The site on this PepSY domain-containing protein from Laribacter poses a problem of mixed chemistry. Acidic and basic side chains sit beside hydrophobic ones across a helix and a strand, so a binder has to cover the greasy patches without burying unpaired charges.

Target sequence: MSPAPYAVALLAFSSTPVLADPPATPCTQAPRSEWMSDEKLLTAVRQQGYKLKRFDMERNCAEVEGWNAQGARVELRLDPTSARVVSCKYK

Starting nanobody: QVQLQESGGGLVQAGGSLRLSCAASEHRFAFLTSGWFRQAPGKEREFVAAIEWLDGDTYYADSVKGRFTISRDNAKRTQYLQMSSLKPEDTAVYYCAATRTVLDEYPAEEFEYWGQGTQVTVSS

Co-folded model of the target and the binder:
């Protein structure tokens, strides 16, 4: 029995302004004091099944290059407050 | 920007031991590969040792194998170089280095962050 109201259609926020080079959209607006430590971020990424090649932080995103569980090369952008994968790009 | 700082250098007699430490300016920063390089006067900087942080694998230049040990302390974000059986030819400025990339080879240009160096002098 799922009583939860499905009011998720409210994600139609005012679009961000269109920019020439779509700047890397920040993965979070939270201040760095609310971010997981890099070590915890890396652990969470590995627990999601990824193998790491490179790790960096850019524009309020954790950025990971590596391989998914199937061995495909990926580039991830993650929310550093939660380790949620915001985007995944296959190479 | 993250900066690295070495400590533990000094003067030691041949056959002696020293332990070098390298700490990052921010404890929340993770590196995936750390290493040590050294440079004697009039020589090019040369690779000494590296450690891959995720799996703990270590690598050494042939000239130091069996005498030097690189290690890490994940909680302190600190890496160490234990030097034993020191020889006068080990005299150099020792630099710690690190990068956020897993490496297969350890040329100096693959390392993104560098310390300022610490002098090690081995007297005969």
């Amino acid at each position: 029995m799922s009583p939860a109201p499905y009011a998720v259609a409210l994600l139609a926020f005012s679009s961000t302004p269109v920019l020439a080079d779509p700047p890397a959209t920040p993965c979070t607006q939270a201040p760095r004091s609310e971010w997981m430590s890099d070590e915890k971020l890396l652990t969470a990424v590995r627990q999601q099944g990824y193998k790491l090649k490179r790790f960096d932080m850019e524009r309020n995103c954790a950025e990971v290059e590596g391989w998914n569980a199937q061995g495909a090369r990926v580039e991830l952008r993650l929310d550093p407050t939660s380790a949620r994968v915001v985007s995944c790009k296959y190479k | 920007q993250v900066q690295l700082q070495e400590s533990g250098g000094g003067l030691v007699q041949a056959g002696g031991s020293l332990r070098l430490s390298c700490a990052a300016s921010e404890h929340r920063f993770a590196f995936l590969t750390s290493g040590w390089f050294r440079q004697a006067p009039g020589k090019e900087r040369e690779f000494v040792a590296a450690i891959e942080w995720l799996d703990g694998d270590t690598y050494y230049a042939d000239s130091v194998k069996g005498r030097f040990t690189i290690s890490r302390d994940n909680a302190k974000r600190t890496q160490y170089l234990q030097m034993s059986s020191l020889k006068p030819e080990d005299t150099a400025v020792y630099y710690c280095a690190a990068t956020r990339t897993v490496l297969d080879e350890y040329p100096a240009e693959e390392f993104e962050y560098w310390g300022q160096g610490t002098q090690v002098t081995v007297s005969s």

Every structure and binding effect described here is computed rather than measured. Numbering is sequential along each chain, with no antibody scheme, and residues belong to the binder unless labelled as the target's.

## Mutant 1: F29A+R100K

F29 in CDR1 grazes target D38, while R100 in CDR3 forms salt bridges with target D38 and D56 and a backbone hydrogen bond with target F55. The binder bearing F29A+R100K outperforms the starting design in prediction and becomes the running best.

K100 keeps the backbone bond and the bridge to target D56, loses the other bridge, and packs against target R54. A29 still only grazes target D38. Shedding an underused ring may help, but either replacement could be responsible.

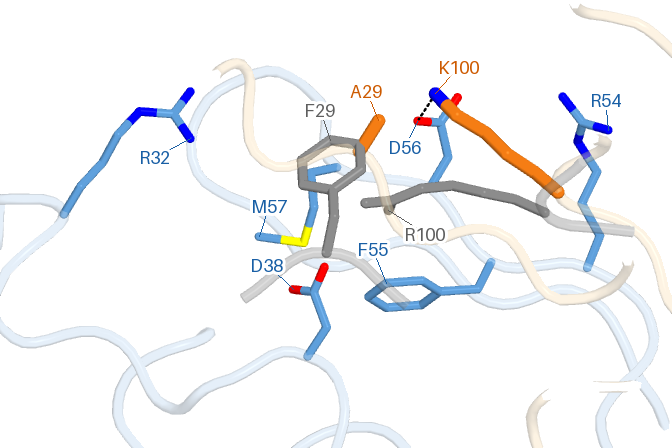
F29A+R100K, with old side chains gray, new ones orange, and target residues including D38, R54, F55 and D56 blue. Dashes in these pictures mark polar contacts in a single prediction; the discussion ignores those that don't recur across predictions.

## Mutant 2: L32H+V102R

L32 in CDR1 lies against target R54 and F55, and V102 in CDR3 holds target K53 through packing and backbone hydrogen bonds. Taken together, these replacements appear to disfavor predicted binding strongly.

No reliable complex emerges. Both exchange a hydrophobic side chain for a polar one, and arginine beside target K53 may add repulsion.

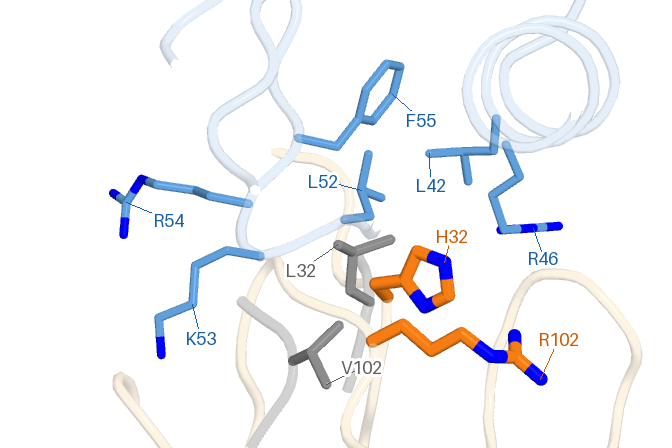
L32H+V102R near target K53, R54 and F55.

## Mutant 3: A30V

A30 in CDR1 rests against target D38 and F55. With valine there, the binder is predicted to bind about as strongly as the running best, and alanine stays.

V30 touches the same residues. Elsewhere, W53 gains contact with target D38 while L54 loses target L52, changes that may offset each other.

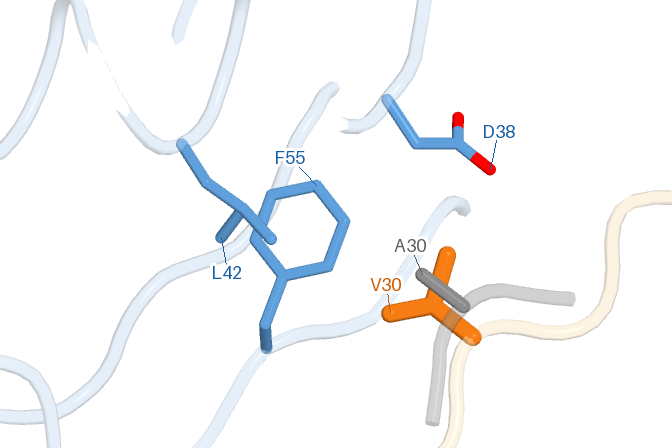
A30V beside target D38, L42 and F55.

## Mutant 4: T99Y

T99 in CDR3 makes only glancing contact with target R54. With T99Y introduced, the computed affinity falls sharply.

The mutant cannot be placed on the target with confidence. Threonine's light contact hardly explains this, but a large ring may crowd the base of the loop.

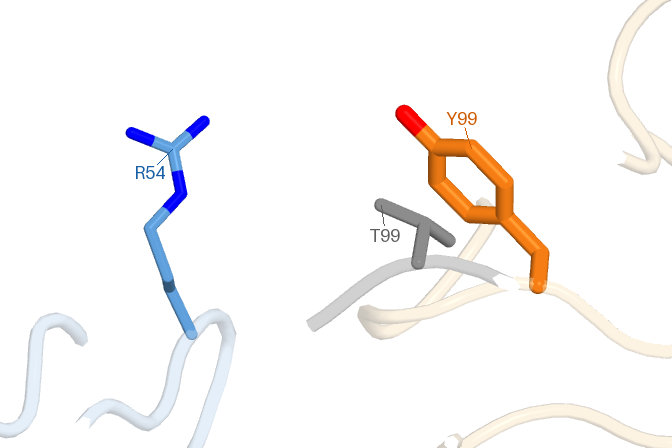
T99Y beside target R54.

## Mutant 5: R28F+T99E

R28 in CDR1 brushes target R32, W35, D38 and M57, and T99 brushes target R54. After R28F+T99E, the binder is expected to hold the target far more loosely than the running best does.

F28 packs against target M57 and L32 reaches target L42, but E99 forms no salt bridge with target R54. The contacts leave the loss unexplained, though threonine may again be needed to shape CDR3.

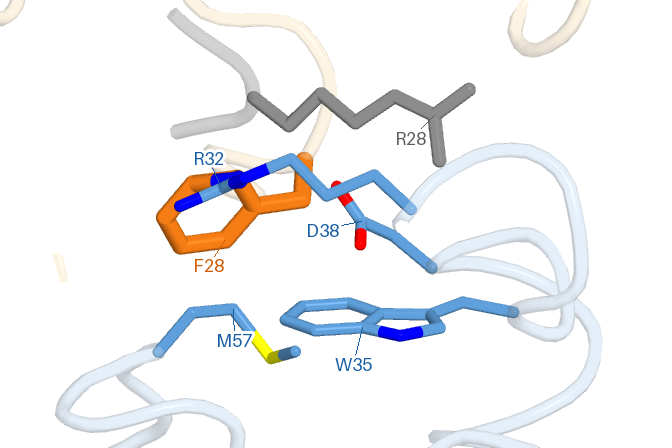
R28F among target R32, W35, D38 and M57.

## Mutant 6: L32D+T101Q

L32 covers target R54 and F55, while T101 in CDR3 leans on target K53 and hydrogen-bonds to target R54. The binder bearing L32D+T101Q is predicted to underperform the running best by a wide margin.

Its bound position is uncertain. Burying aspartate against target F55 would plausibly be costly, although glutamine may contribute too.

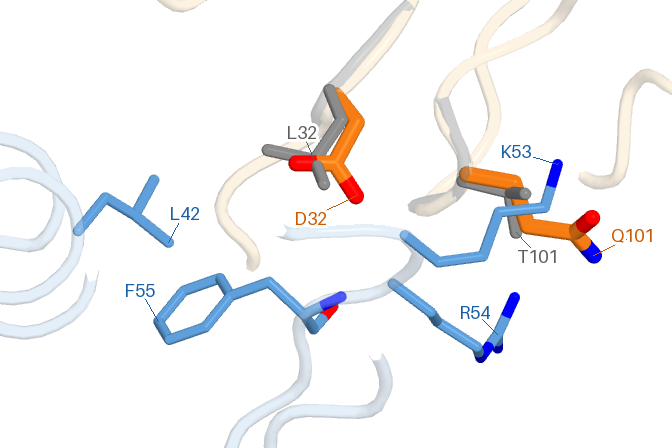
L32D+T101Q laid onto the earlier design's pose, near target K53, R54 and F55.

## Mutant 7: T99L+K100S

T99 skims target R54, and K100 engages target R54, F55 and D56. As a pair, these replacements appear to weaken modelled binding greatly.

There is no dependable structure to inspect. Serine cannot reproduce lysine's salt bridge, and leucine lacks threonine's hydroxyl and beta branch, so both are suspects.

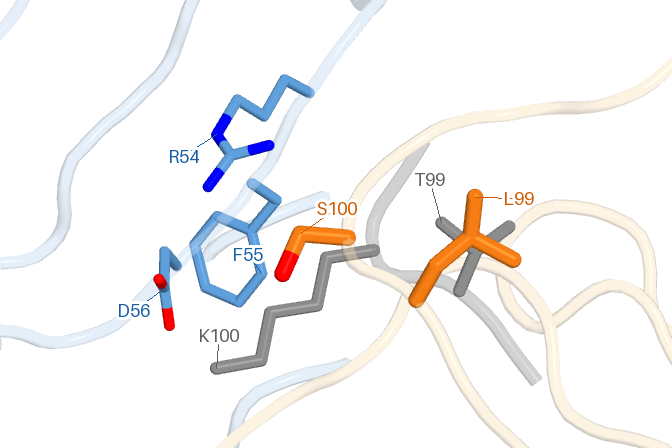
T99L+K100S beside target R54, F55 and D56.

## Mutant 8: S34N

S34 in CDR1 has no persistent contact with the target. The S34N mutant is predicted to bind more strongly than the running best and takes its place.

N34 makes no steady contact either, and the only new feature, K100 approaching the like-charged target R54, does not explain a gain. Asparagine may support the loops from within the binder.

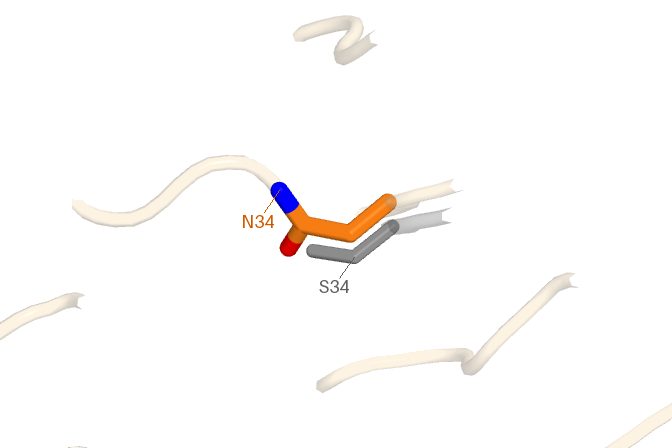
S34N, with no target residue close enough to draw.

## Mutant 9: A29L+T101W

A29 now nestles against target F55, D56 and M57, while T101 contacts target K53 and R54. With A29L+T101W introduced, predicted affinity drops steeply.

L29 only grazes target D38 and D56. W101 packs against target K53 and R54, but the latter loses both its hydrogen bond from position 101 and its salt bridge with binder E112. Although L32 gains target L42, the added bulk probably spoils the fit.

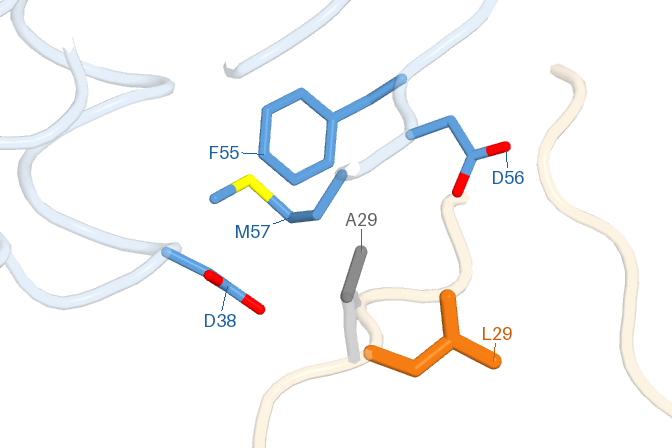
A29L near target D38, F55, D56 and M57.

## Mutant 10: D55L+T99R

D55 in CDR2 forms a salt bridge with target R46, and T99 lightly touches target R54. After D55L+T99R, the modelled hold on the target is much looser than the running best's.

No convincing binding arrangement appears. Leucine cannot make the bridge, and arginine may crowd CDR3 or repel target R54.

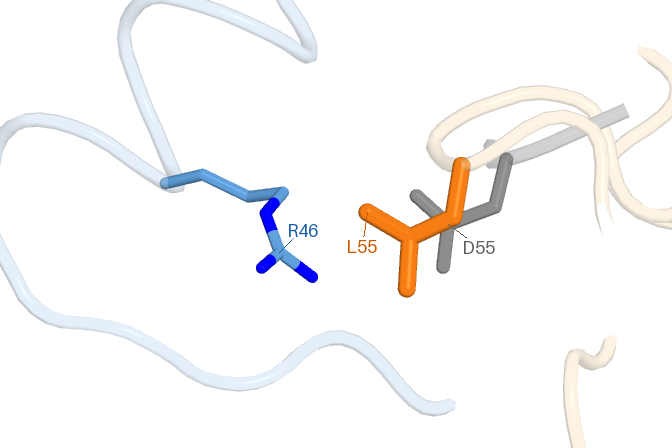
D55L beside target R46.

## Mutant 11: R28T+W53Y

R28 now makes a backbone hydrogen bond to target R32, and W53 in CDR2 sits on target L42. The binder bearing R28T+W53Y is predicted to outperform the running best, so both replacements carry forward.

T28 just touches target D38, Y53 preserves the packing on target L42, and the close approach of charges between K100 and target R54 disappears. Reduced repulsion may help, but neither replacement can be credited alone.

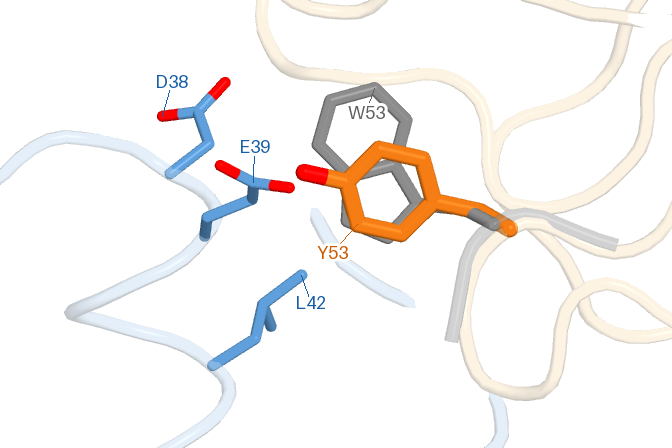
W53Y near target D38, E39 and L42.

## Mutant 12: A30N+Y53H

A30 meets target D38 through packing and a backbone hydrogen bond, while Y53 covers target L42. Together, A30N+Y53H appear strongly unfavorable for predicted binding.

N30 shifts to target F55, H53 hydrogen-bonds to target E39, and L32 picks up target L42. A29 abandons target F55, D56 and M57 for target D38. The new contacts apparently cannot repay the displaced packing.

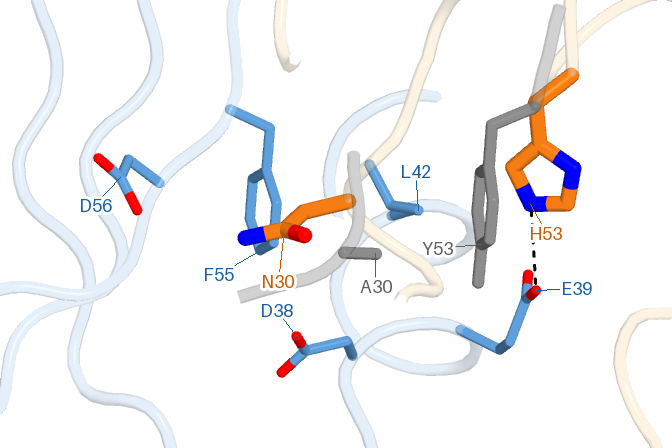
A30N+Y53H near target D38, E39, L42 and F55.

## Mutant 13: T101D

T101 rests on target K53 and hydrogen-bonds to target R54. The aspartate mutant is computed to bind about as strongly as the running best and is not kept.

D101 packs against target R54 and forms a salt bridge with it, but leaves target K53. Lost packing and the cost of desolvating a charge may cancel the benefit.

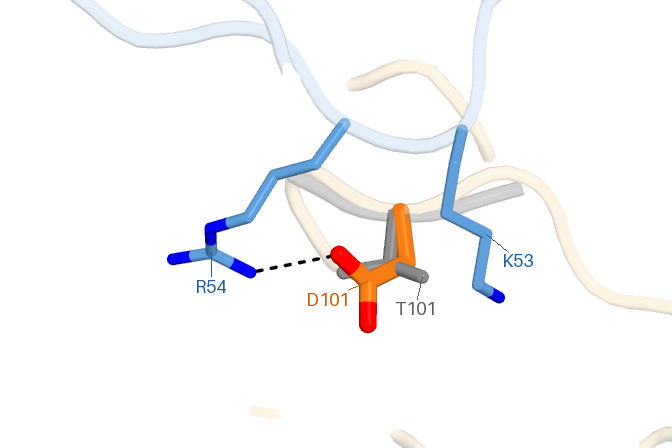
T101D beside target K53 and R54.

## Mutant 14: A29D+K100E

A29 contacts target F55, D56 and M57, and K100 pairs with target D56. With A29D+K100E introduced, expected affinity falls a long way.

The complex is too uncertain to assign contacts. Two new carboxylates near target D56 make repulsion a likely cause.

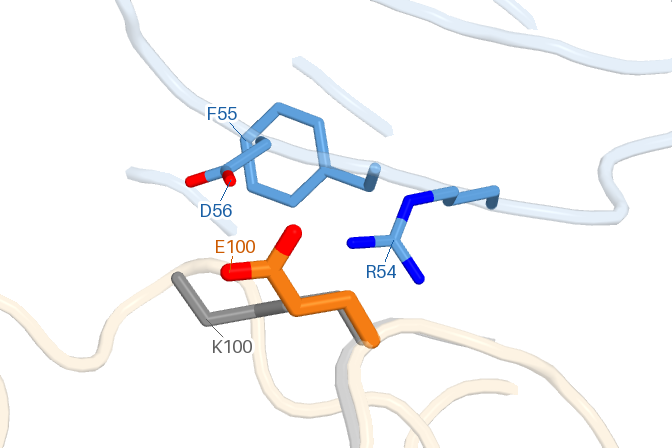
K100E laid onto the earlier design's pose, beside target R54, F55 and D56.

## Mutant 15: H27Y+L54E

H27 in CDR1 grazes target R32, and L54 in CDR2 lies across target L42 and L52. After H27Y+L54E, the binder is predicted to hold on more loosely than the running best does.

Y27 has no lasting contact. E54 moves against target R46, which loses its salt bridge with binder D55. Giving up that bridge and the leucine packing probably contributes.

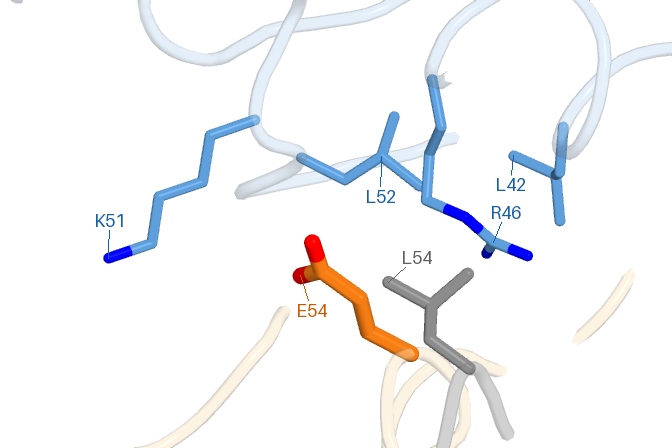
L54E near target L42, R46 and L52.

## Mutant 16: E112R

E112 in CDR3 forms a salt bridge with target R54. The binder bearing E112R performs like the running best in prediction, and glutamate stays.

R112 makes no stable contact. T101 trades its previous contacts for packing against target R54, and Y53 gains a hydrogen bond to the backbone of target E39. The bridge seems dispensable, or these adjustments compensate.

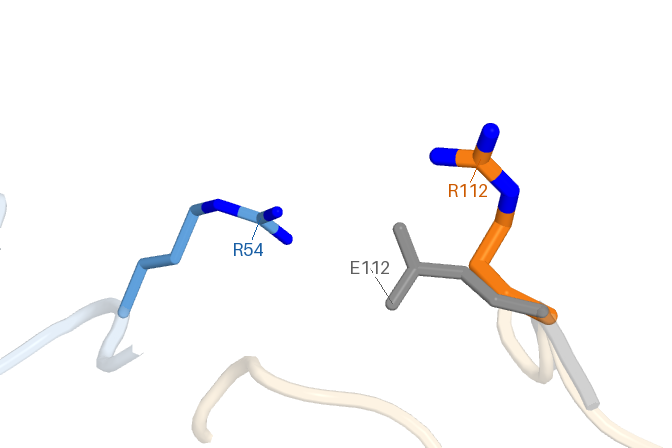
E112R near target R54.

## Mutant 17: K100Y

K100 packs along target R54 and D56, forms a salt bridge with the latter, and pairs backbones with target F55. Taken on its own, K100Y appears to disfavor predicted binding.

Y100 retains the packing and backbone bond but lacks the bridge, suggesting that the charge matters. D55 also loses its bridge to target R46, while Y53 gains a bond to the backbone of target E39.

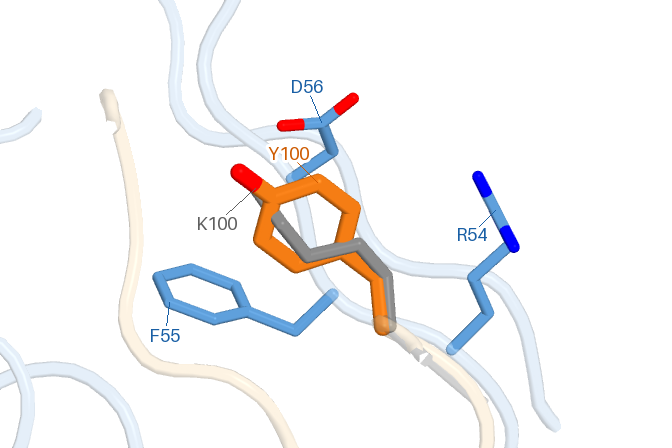
K100Y beside target R54, F55 and D56.

## What the predictions favor

The overall best is mutant 11, carrying R28T+F29A+S34N+W53Y+R100K. It is predicted to bind far better than the starting design, with a confidently modelled interface.

Final sequence: QVQLQESGGGLVQAGGSLRLSCAASEHTAAFLTNGWFRQAPGKEREFVAAIEYLDGDTYYADSVKGRFTISRDNAKRTQYLQMSSLKPEDTAVYYCAATKTVLDEYPAEEFEYWGQGTQVTVSS

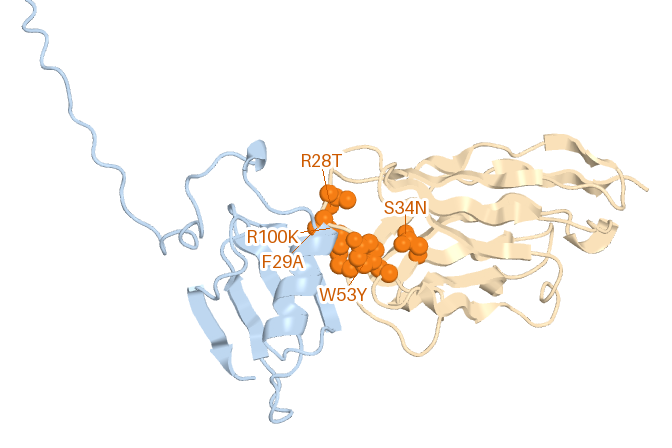
The final complex, with the target pale blue, the binder pale orange, and side chains that differ from the start as orange spheres.

The predictions favor a CDR3 whose backbone at positions 100 and 102 pairs with target F55 and K53, with a positive side chain at 100, lysine in the best design, facing target D56. Around it, they favor small residues at 29 and 30, leucines at 32 and 54, a ring such as Y53 on target L42, and D55 opposite target R46. Most of those surrounding preferences rest on paired replacements and are tentative. N34 helps without steady target contact, while V30, D101 and R112 are each tolerated without gain.

They argue against bulk at 29, acids near target D56, and polar replacements at the hydrophobic contacts. They also favor leaving T99 alone: it hardly touches the target, yet every mutant that replaces it fares far worse.